Q: What surface of the target does the binder cover?

A: A patch of helices and neighbouring loops on the ribosomal protein S18 acetylase RimI-like enzyme from Paenibacillus. The binder, a 66-residue minibinder, meets it with its second and third helices and nearby loops. All structures and binding outcomes here are computed predictions, not measurements.

Q: The target sequence is MEREIIQVTHDNKDLHELIRKLDEDLAERYSNPDDVFTVDFSDPKVKDMIFMVAYLGGTPVGCGAIRPLDEESAELKRFYVDPGFRRQGIAGAVLSALEDQAVAMNRRIMRLEAGAPQPEALRFYASKGYYEIDRFGEYTDCESSLCYEKVL

The starting binder is MPLSSAEYLELALREARERAERRGFSPEQLERAIRLVRFLFRNPGVDDSEEKNKRLEIAIRIAGKQ

This is the structural model for those sequences.
């Protein structure tokens, strides 16, 4: 019914429940889980990240995060919408809210990685104006990784 | 004293091996199950025994495919 997208702290229980569901879905898709890149919540740099959770009628239904990459760009991480609540514009709303947060932190470029086993995610990002770029950072040597960016 | 993240993972790995043995996993299937448990349990958060069991069964189901 009512949709809210709220910034949460890195230890938020609803965020971690959604992240567990994301990890379960990725485990189904990837034959080698070493090809899945996550967030290490024990890393002190987690405090530089912004985490958001989407609620529908009080139920947590989606999430995502951004982290700074450099002076010009931020990276989208841990982006997920519960499959029971997909096709309701929630993914677009969460992405737009995270893009707004990247702009608020003075980043003009959003970057992301999604692997070939995630064709729905790749189509979604392309539909939102993201275009493919060379692999960056930790993804450079991961053959299944596809990297994208958008000028915000 | 609460279990550390490493202790919690070790208990999960032990139980995964037991479940794999009961299902007659090959060495390749067992290795895959262990990697999945390490992945699924790397950030335990607010896990409880019910969530632990669900994660273990997901790892075993995926590892047992093909």
């Amino acid at each position: 019914m009512e949709r809210e997208i709220i910034q949460v702290t890195h230890d938020n229980k609803d965020l971690h429940e959604l992240i567990r569901k994301l990890d379960e879905d990725l485990a189904e898709r990837y034959s080698n889980p070493d090809d899945v890149f996550t967030v290490d919540f024990s890393d002190p740099k987690v405090k530089d990240m912004i985490f958001m959770v989407a609620y529908l009628g009080g139920t947590p239904v989606g999430c995502g995060a951004i982290r700074p990459l450099d002076e010009e760009s931020a990276e989208l991480k841990r982006f997920y919408v519960d499959p029971g609540f997909r096709r309701q514009g929630i993914a677009g709303a969460v992405l737009s809210a995270l893009e707004d947060q990247a702009v608020a932190m003075n980043r003009r470029i959003m970057r992301l990685e999604a692997g070939a086993p995630q064709p729905e995610a790749l189509r979604f990002y392309a539909s939102k104006g993201y275009y493919e770029i060379d692999r960056f950072g930790e993804y450079t040597d991961c053959e299944s990784s596809l990297c994208y960016e958008k000028v915000l | 004293m609460p279990l550390s993240s490493a202790e919690y993972l070790e208990l999960a790995l032990r139980e995964a091996r037991e479940r794999a043995e009961r299902r007659g996993f090959s060495p390749e299937q067992l290795e895959r199950a262990i990697r999945l448990v390490r992945f699924l349990f790397r950030n335990p958060g607010v896990d409880d025994s019910e969530e632990k069991n669900k994660r273990l069964e997901i790892a075993i189901r995926i590892a047992g495919k093909q």

The first variant is R55P+I62V, in the binder's third helix. Arg55 lies against the target's like-charged Arg20, and Ile62 against target Ala27 and Glu28. Is this likely to hurt the interaction?

A: Yes, it is predicted to hurt, and no reliable binding position emerges. Proline probably disrupts the helix, though the shorter valine may also contribute. The starting binder remains the working design.

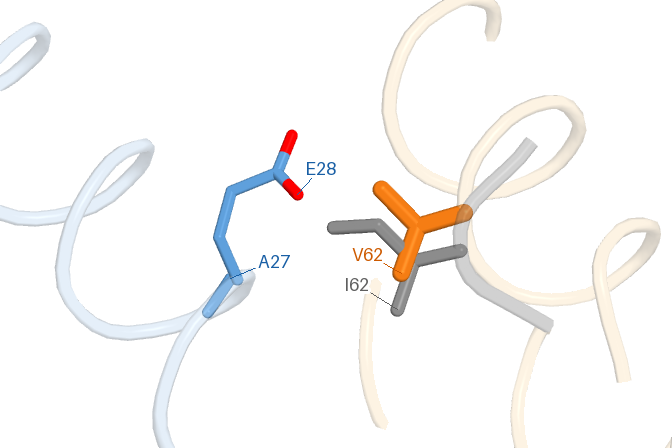
I62V laid onto the earlier pose near target Ala27 and Glu28, with the old side chain gray, the new one orange and target residues blue. In every panel, a dashed line is a polar contact in that particular model; only those that persist from model to model count as bonds in the text.

Q: How is binding affected by P44S? This loop proline makes no consistent contact with the target.

A: Very positively, in the prediction, and this becomes the working design. Ser44 only grazes target His16 and Phe41, but binder Val46 now reaches His16, and binder Lys54 meets target Arg20. Some helix contacts with target Ala27 and Glu24 disappear. Removing proline's backbone constraint may let the loop settle better.

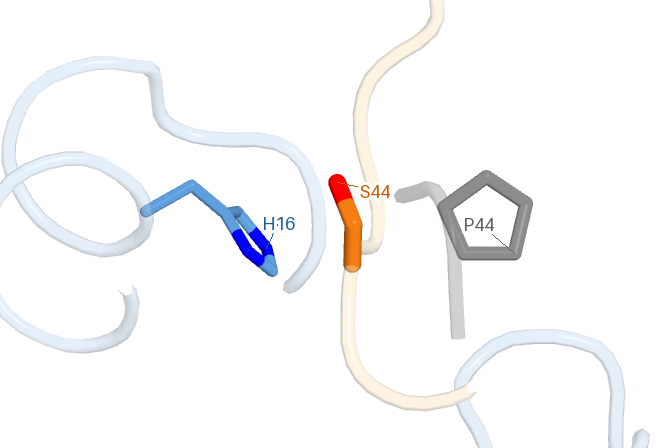
P44S beside target His16.

Q: What is the verdict on L40V: help, hindrance or neither? Leu40, in the second helix, rests against target Asp23.

A: A major predicted hindrance, leaving no dependable placement for the binder. Valine is shorter and less suited to helices, so it may weaken both the contact and the helix.

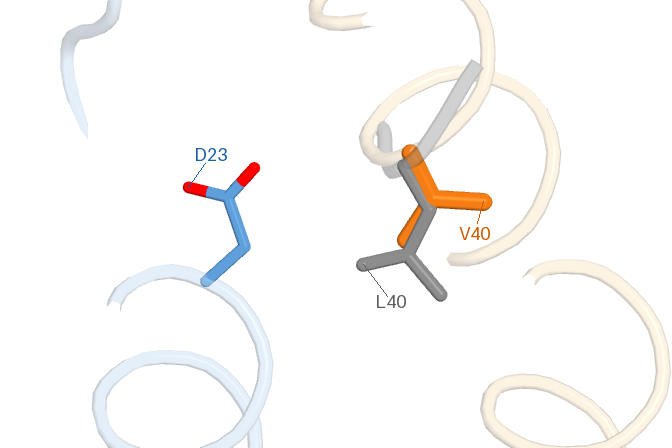
L40V beside target Asp23.

Q: In the second helix, Arg35 hydrogen-bonds to target Asn32 and forms a salt bridge with target Asp34. Loop residue Asp48 brushes target Lys13. Is R35K+D48S likely to hurt?

A: Yes, predicted binding falls. Lys35 keeps the salt bridge and touches target Pro33 but loses Asn32, while Ser48 makes no lasting contact. Arginine's branched tip may bridge neighbouring partners better, although either replacement could be responsible.

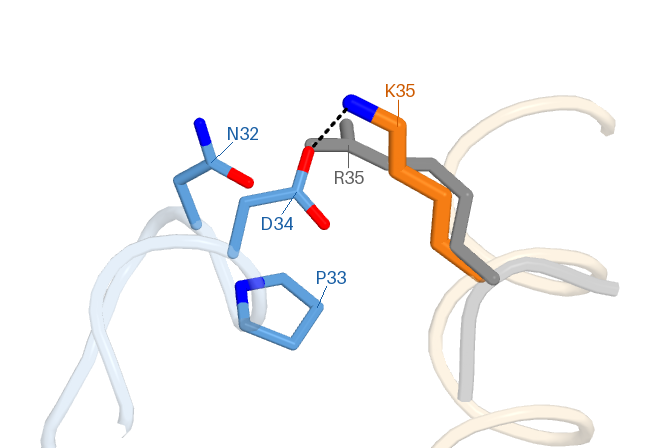
R35K with target Asn32, Pro33 and Asp34.

Q: Lys65, near the binder's end, pairs with target Glu28. How does K65R affect binding?

A: Negatively, by prediction. The salt bridge survives, but the binder shifts, gaining contacts with target Ala27 and Glu24 while losing some with His16 and Arg20. The local contacts don't explain that movement.

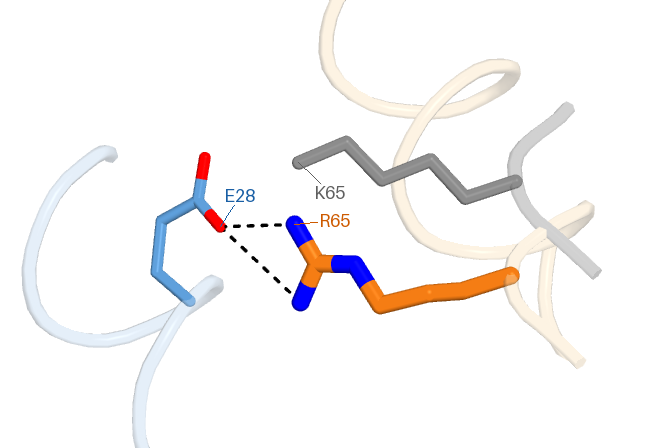
K65R beside target Glu28.

Q: What is the verdict on R35F+V46H? Arg35 holds target Asn32 and Asp34, and loop residue Val46 lies against target Asp11 and His16.

A: A large hindrance is predicted. The binder adopts another orientation, with Phe35 against target Arg20 and Glu24, and His46 without a stable partner. Losing attachments at both ends of the patch may be what lets it move.

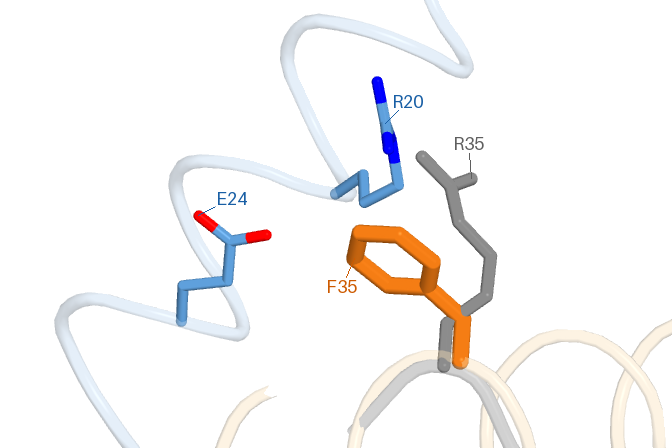
R35F with target Arg20 and Glu24.

Q: Arg42, in the second helix, only skims target Val39, Asp40 and Phe41. Is R42K likely to hurt?

A: No, predicted binding stays about the same, so Arg42 is kept. Lysine skims those residues too, along with target Thr38. Such a loose contact probably asks little of the side chain's exact shape.

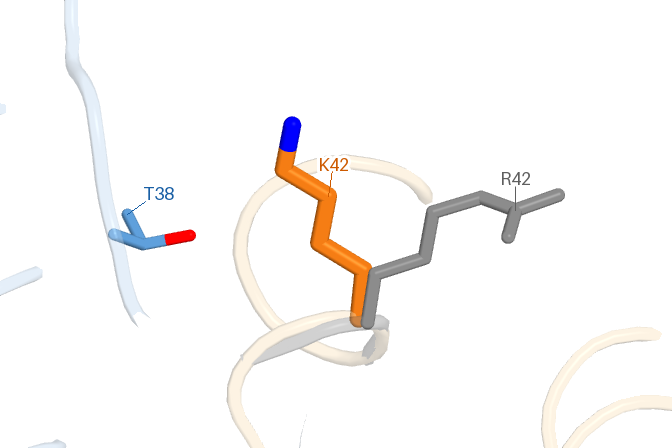
R42K beside target Thr38.

Q: Next door, Asn43 touches and hydrogen-bonds to target Thr38. How is binding affected by N43Q?

A: It isn't, really, in the prediction, and Asn43 stays. The longer glutamine touches target Asp23 and Thr38 but loses the hydrogen bond, plausibly an even trade.

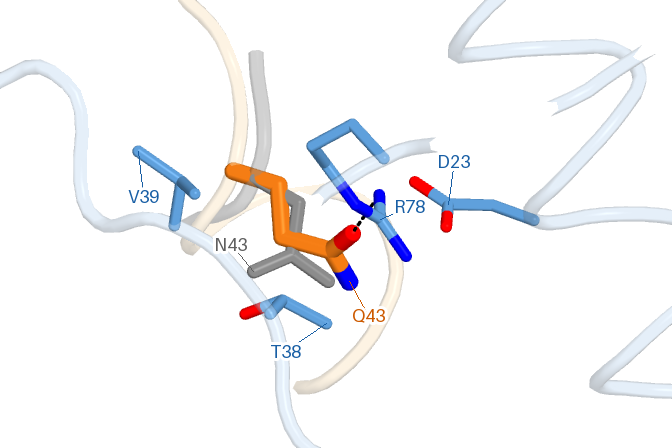
N43Q among target Asp23, Thr38, Val39 and Arg78.

Q: What is the verdict on E51Y? Glu51, in the third helix, forms a salt bridge with target Arg20.

A: A severe hindrance, as modelled. Tyrosine still touches Arg20 but cannot balance its charge. The binder shifts, and its Val46 and Arg55 let go of target His16. Glu51 probably makes Arg20 a tolerable neighbour for the binder's positive Lys54 and Arg55.

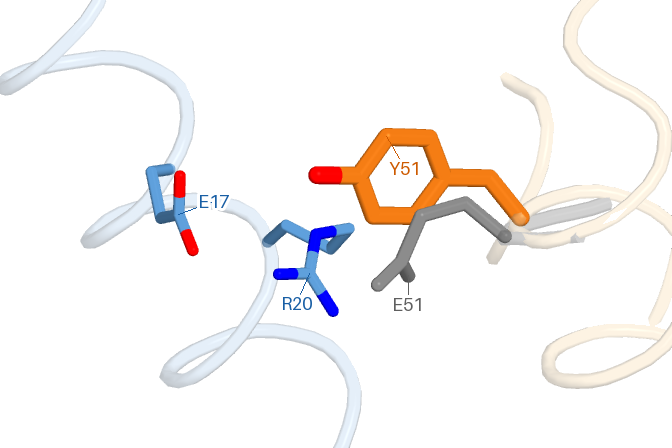
E51Y with target Glu17 and Arg20.

Q: Loop residue Gly45 hydrogen-bonds through its backbone to target His16, and Lys54 in the third helix lies against target Arg20. Is G45L+K54I likely to hurt?

A: No, the predicted interaction is about unchanged, and neither is carried forward here. Leu45 contacts target Asp11, His16 and Phe41, and Ile54 touches Arg20 without repelling it. However, the hydrogen bonds from binder positions 45 and 55 to His16 vanish, so gains and losses may cancel.

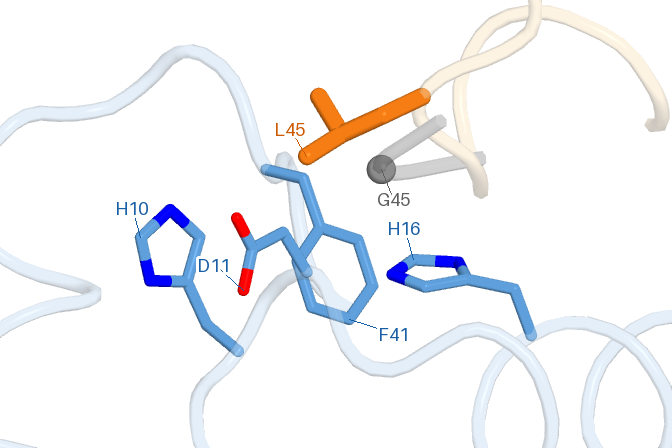
G45L among target His10, Asp11, His16 and Phe41.

Q: How is binding affected by N43S+G45L? Asn43 hydrogen-bonds to target Thr38, and the Gly45 backbone to target His16.

A: Predicted binding improves greatly, and both join P44S in the working design. Ser43 touches Thr38, hydrogen-bonds to target Asp23, and bonds through its backbone to target Arg78. Leu45 covers target Asp11 and His16 while keeping the backbone bond. Binder Val46 leaves His16, but binder Asp47 and Asp48 now pair with target Lys13. The small serine may let the loop seat closely, though without a variant carrying it alone, the credit belongs to the pair.

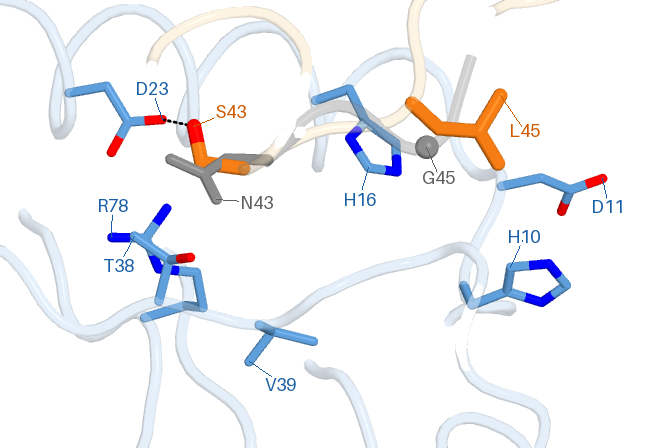
N43S+G45L with target residues including Asp11, His16, Asp23, Thr38 and Arg78.

Q: What is the verdict on L45F+R55F? Leu45 covers target Asp11 and His16, while Arg55 lies along target Arg20 and hydrogen-bonds to the His16 backbone.

A: A strong predicted hindrance. The rings touch the same target residues, but neither position keeps its hydrogen bond to His16, and binder Glu51 loses its salt bridge with Arg20. Nonpolar bulk seems a poor substitute for these polar links.

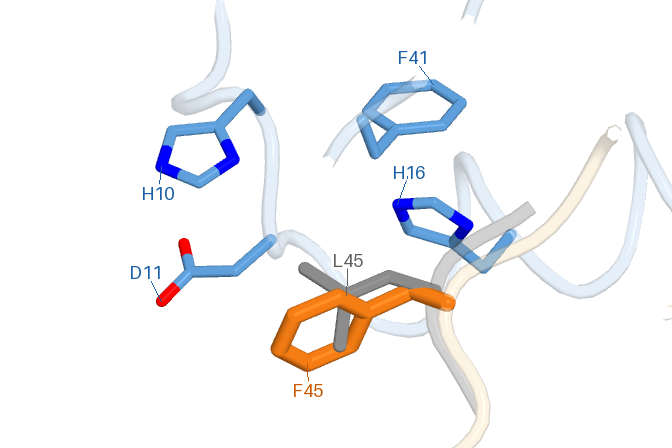
L45F among target His10, Asp11, His16 and Phe41.

Q: Ser43 engages target Asp23, Thr38 and Arg78, and Arg55 engages target His16 and Arg20. Is S43L+R55E likely to hurt?

A: Yes, badly: the prediction finds no convincing way for the binder to sit. Leucine's side chain cannot hydrogen-bond to Asp23. Glutamate might seem a good match for Arg20, but it cannot donate arginine's hydrogen bond to the His16 backbone. Either loss could be the cause.

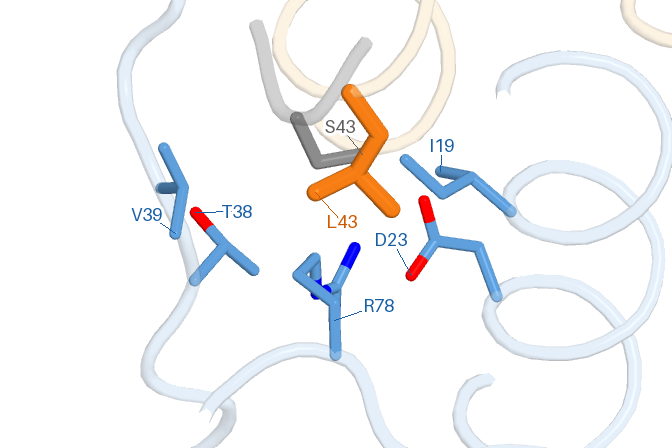
S43L laid onto the earlier pose, near target Asp23, Thr38 and Arg78.

Q: How does R55K alone affect binding, given Arg55's contacts with target His16 and Arg20?

A: Negatively, according to the prediction. Lysine still touches Arg20 but misses the His16 backbone. Farther away, binder Arg42 replaces Arg35 as the partner of target Asp34, and binder Ser43 trades target Asp23 and Thr38 for Val39. Since the charge is unchanged, arginine's reach and hydrogen bonding probably matter here.

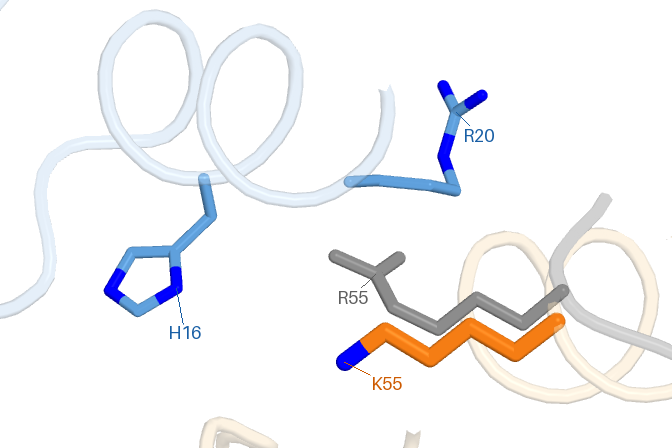
R55K with target His16 and Arg20.

Q: What is the verdict on R35V+R61N? Arg35 holds target Asn32 and Asp34, and Arg61 in the third helix pairs with target Glu24 and Glu28.

A: A large hindrance, as computed. Val35 touches only target Pro33, and Asn61 finds no regular partner. Short, neutral side chains give up the salt bridges to these acidic residues, which likely explains the drop.

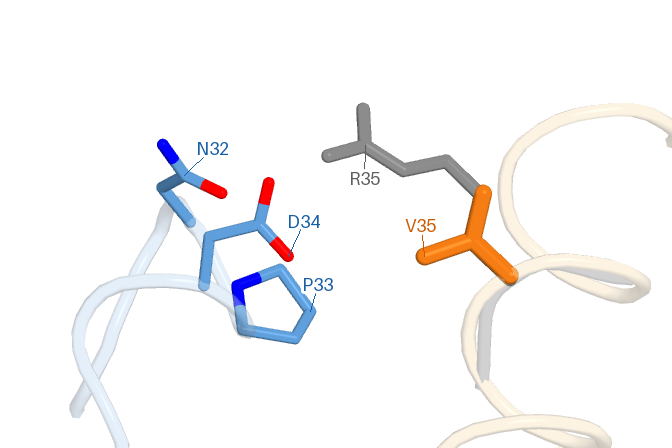
R35V with target Asn32, Pro33 and Asp34.

Q: Leu36, in the second helix, sits against target Pro33. Is L36Q likely to hurt?

A: Yes, predicted binding drops sharply. Glutamine only brushes target Ala27 and Pro33. Binder Arg35 loses target Asn32 and Asp34, and binder Asp47 loses target Lys13. Leucine's nonpolar fit against the proline ring probably steadies the surrounding interface.

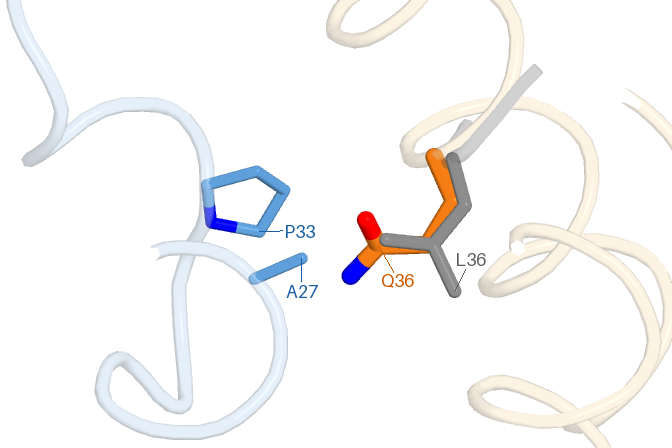
L36Q with target Ala27 and Pro33.

Q: Loop residue Asp47 pairs with target Lys13, and Lys54 lies against target Arg20. How is binding affected by D47Y+K54Q?

A: Negatively, in the prediction. Tyr47 touches target Asp11, Lys13 and His16 and hydrogen-bonds to the Asp11 backbone, while Gln54 stays against Arg20. Yet the salt bridges to Lys13 and Arg20 disappear, as does binder Arg55's bond to His16. The added surface apparently fails to make up for them.

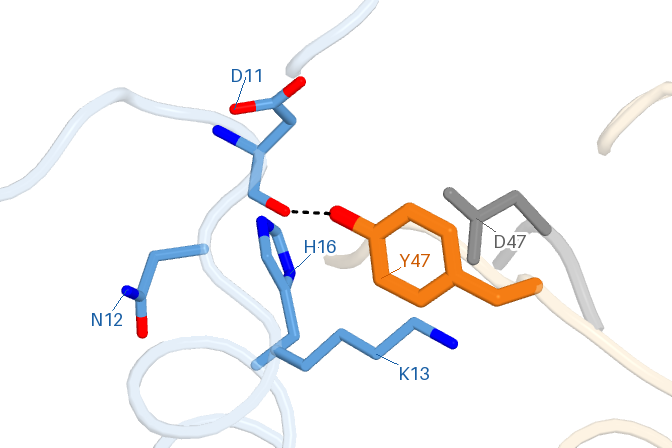
D47Y among target Asp11, Asn12, Lys13 and His16.

Q: What is the verdict on L45N+R61K? Leu45 covers target Asp11 and His16, and Arg61 pairs with target Glu24 and Glu28.

A: A major hindrance is predicted. Asn45 only grazes target His16 and Phe41, and Lys61 keeps just Glu24. Binder Ser44 gains a hydrogen bond to His16, but binder Arg35 and Asp47 lose their partners. Reduced loop packing and the lost Glu28 bridge may both contribute.

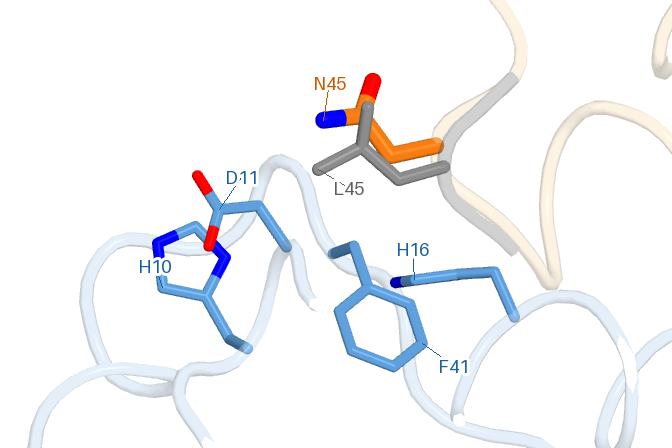
L45N among target His10, Asp11, His16 and Phe41.

Q: Which design comes out best overall?

A: The one carrying N43S+P44S+G45L, all where the second helix runs into the following loop. It is predicted to bind far better than the starting binder, with a confidently modelled interface.

Its sequence is MPLSSAEYLELALREARERAERRGFSPEQLERAIRLVRFLFRSSLVDDSEEKNKRLEIAIRIAGKQ

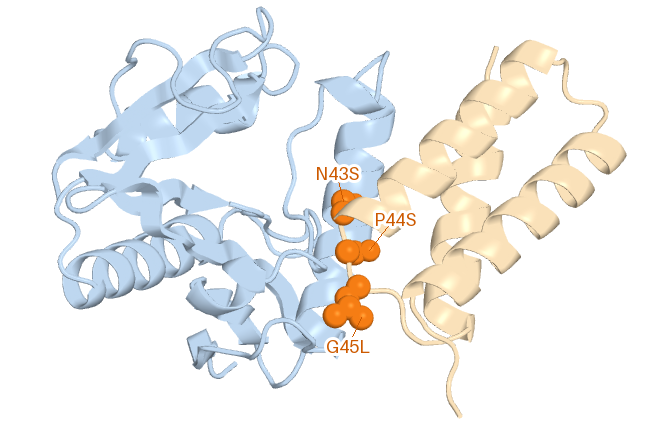
The final complex, with the target pale blue, the binder pale orange and side chains that differ from the start as orange spheres.

Q: What does this target want from a binder?

A: The predictions favor nonpolar contacts along the second helix: Leu36 on target Pro33, Leu40 on target Asp23, and Phe39, never varied, across both. At the helix's end they favor small, polar Ser43 toward target Asp23 and Arg78, serine over proline at 44, and, together with Ser43, Leu45 against target Asp11 and His16.

They also favor matched charges: binder Asp47 and Asp48 for target Lys13, Glu51 for target Arg20, Arg35 for target Asp34, and Arg61 for target Glu24 and Glu28, beside the packing of binder Ile58 and Ile62. Apart from Glu51, the evidence for these charges comes from paired replacements. Arg55 is preferred despite its like-charged neighbour, probably because it reaches the target's His16 backbone.

The changes to avoid are shortening Leu40, making Leu36 polar, and trading salt bridges for aromatic bulk. Even swapping lysine and arginine, tolerated at the loosely engaged position 42, lowers predicted binding at 55 and 65.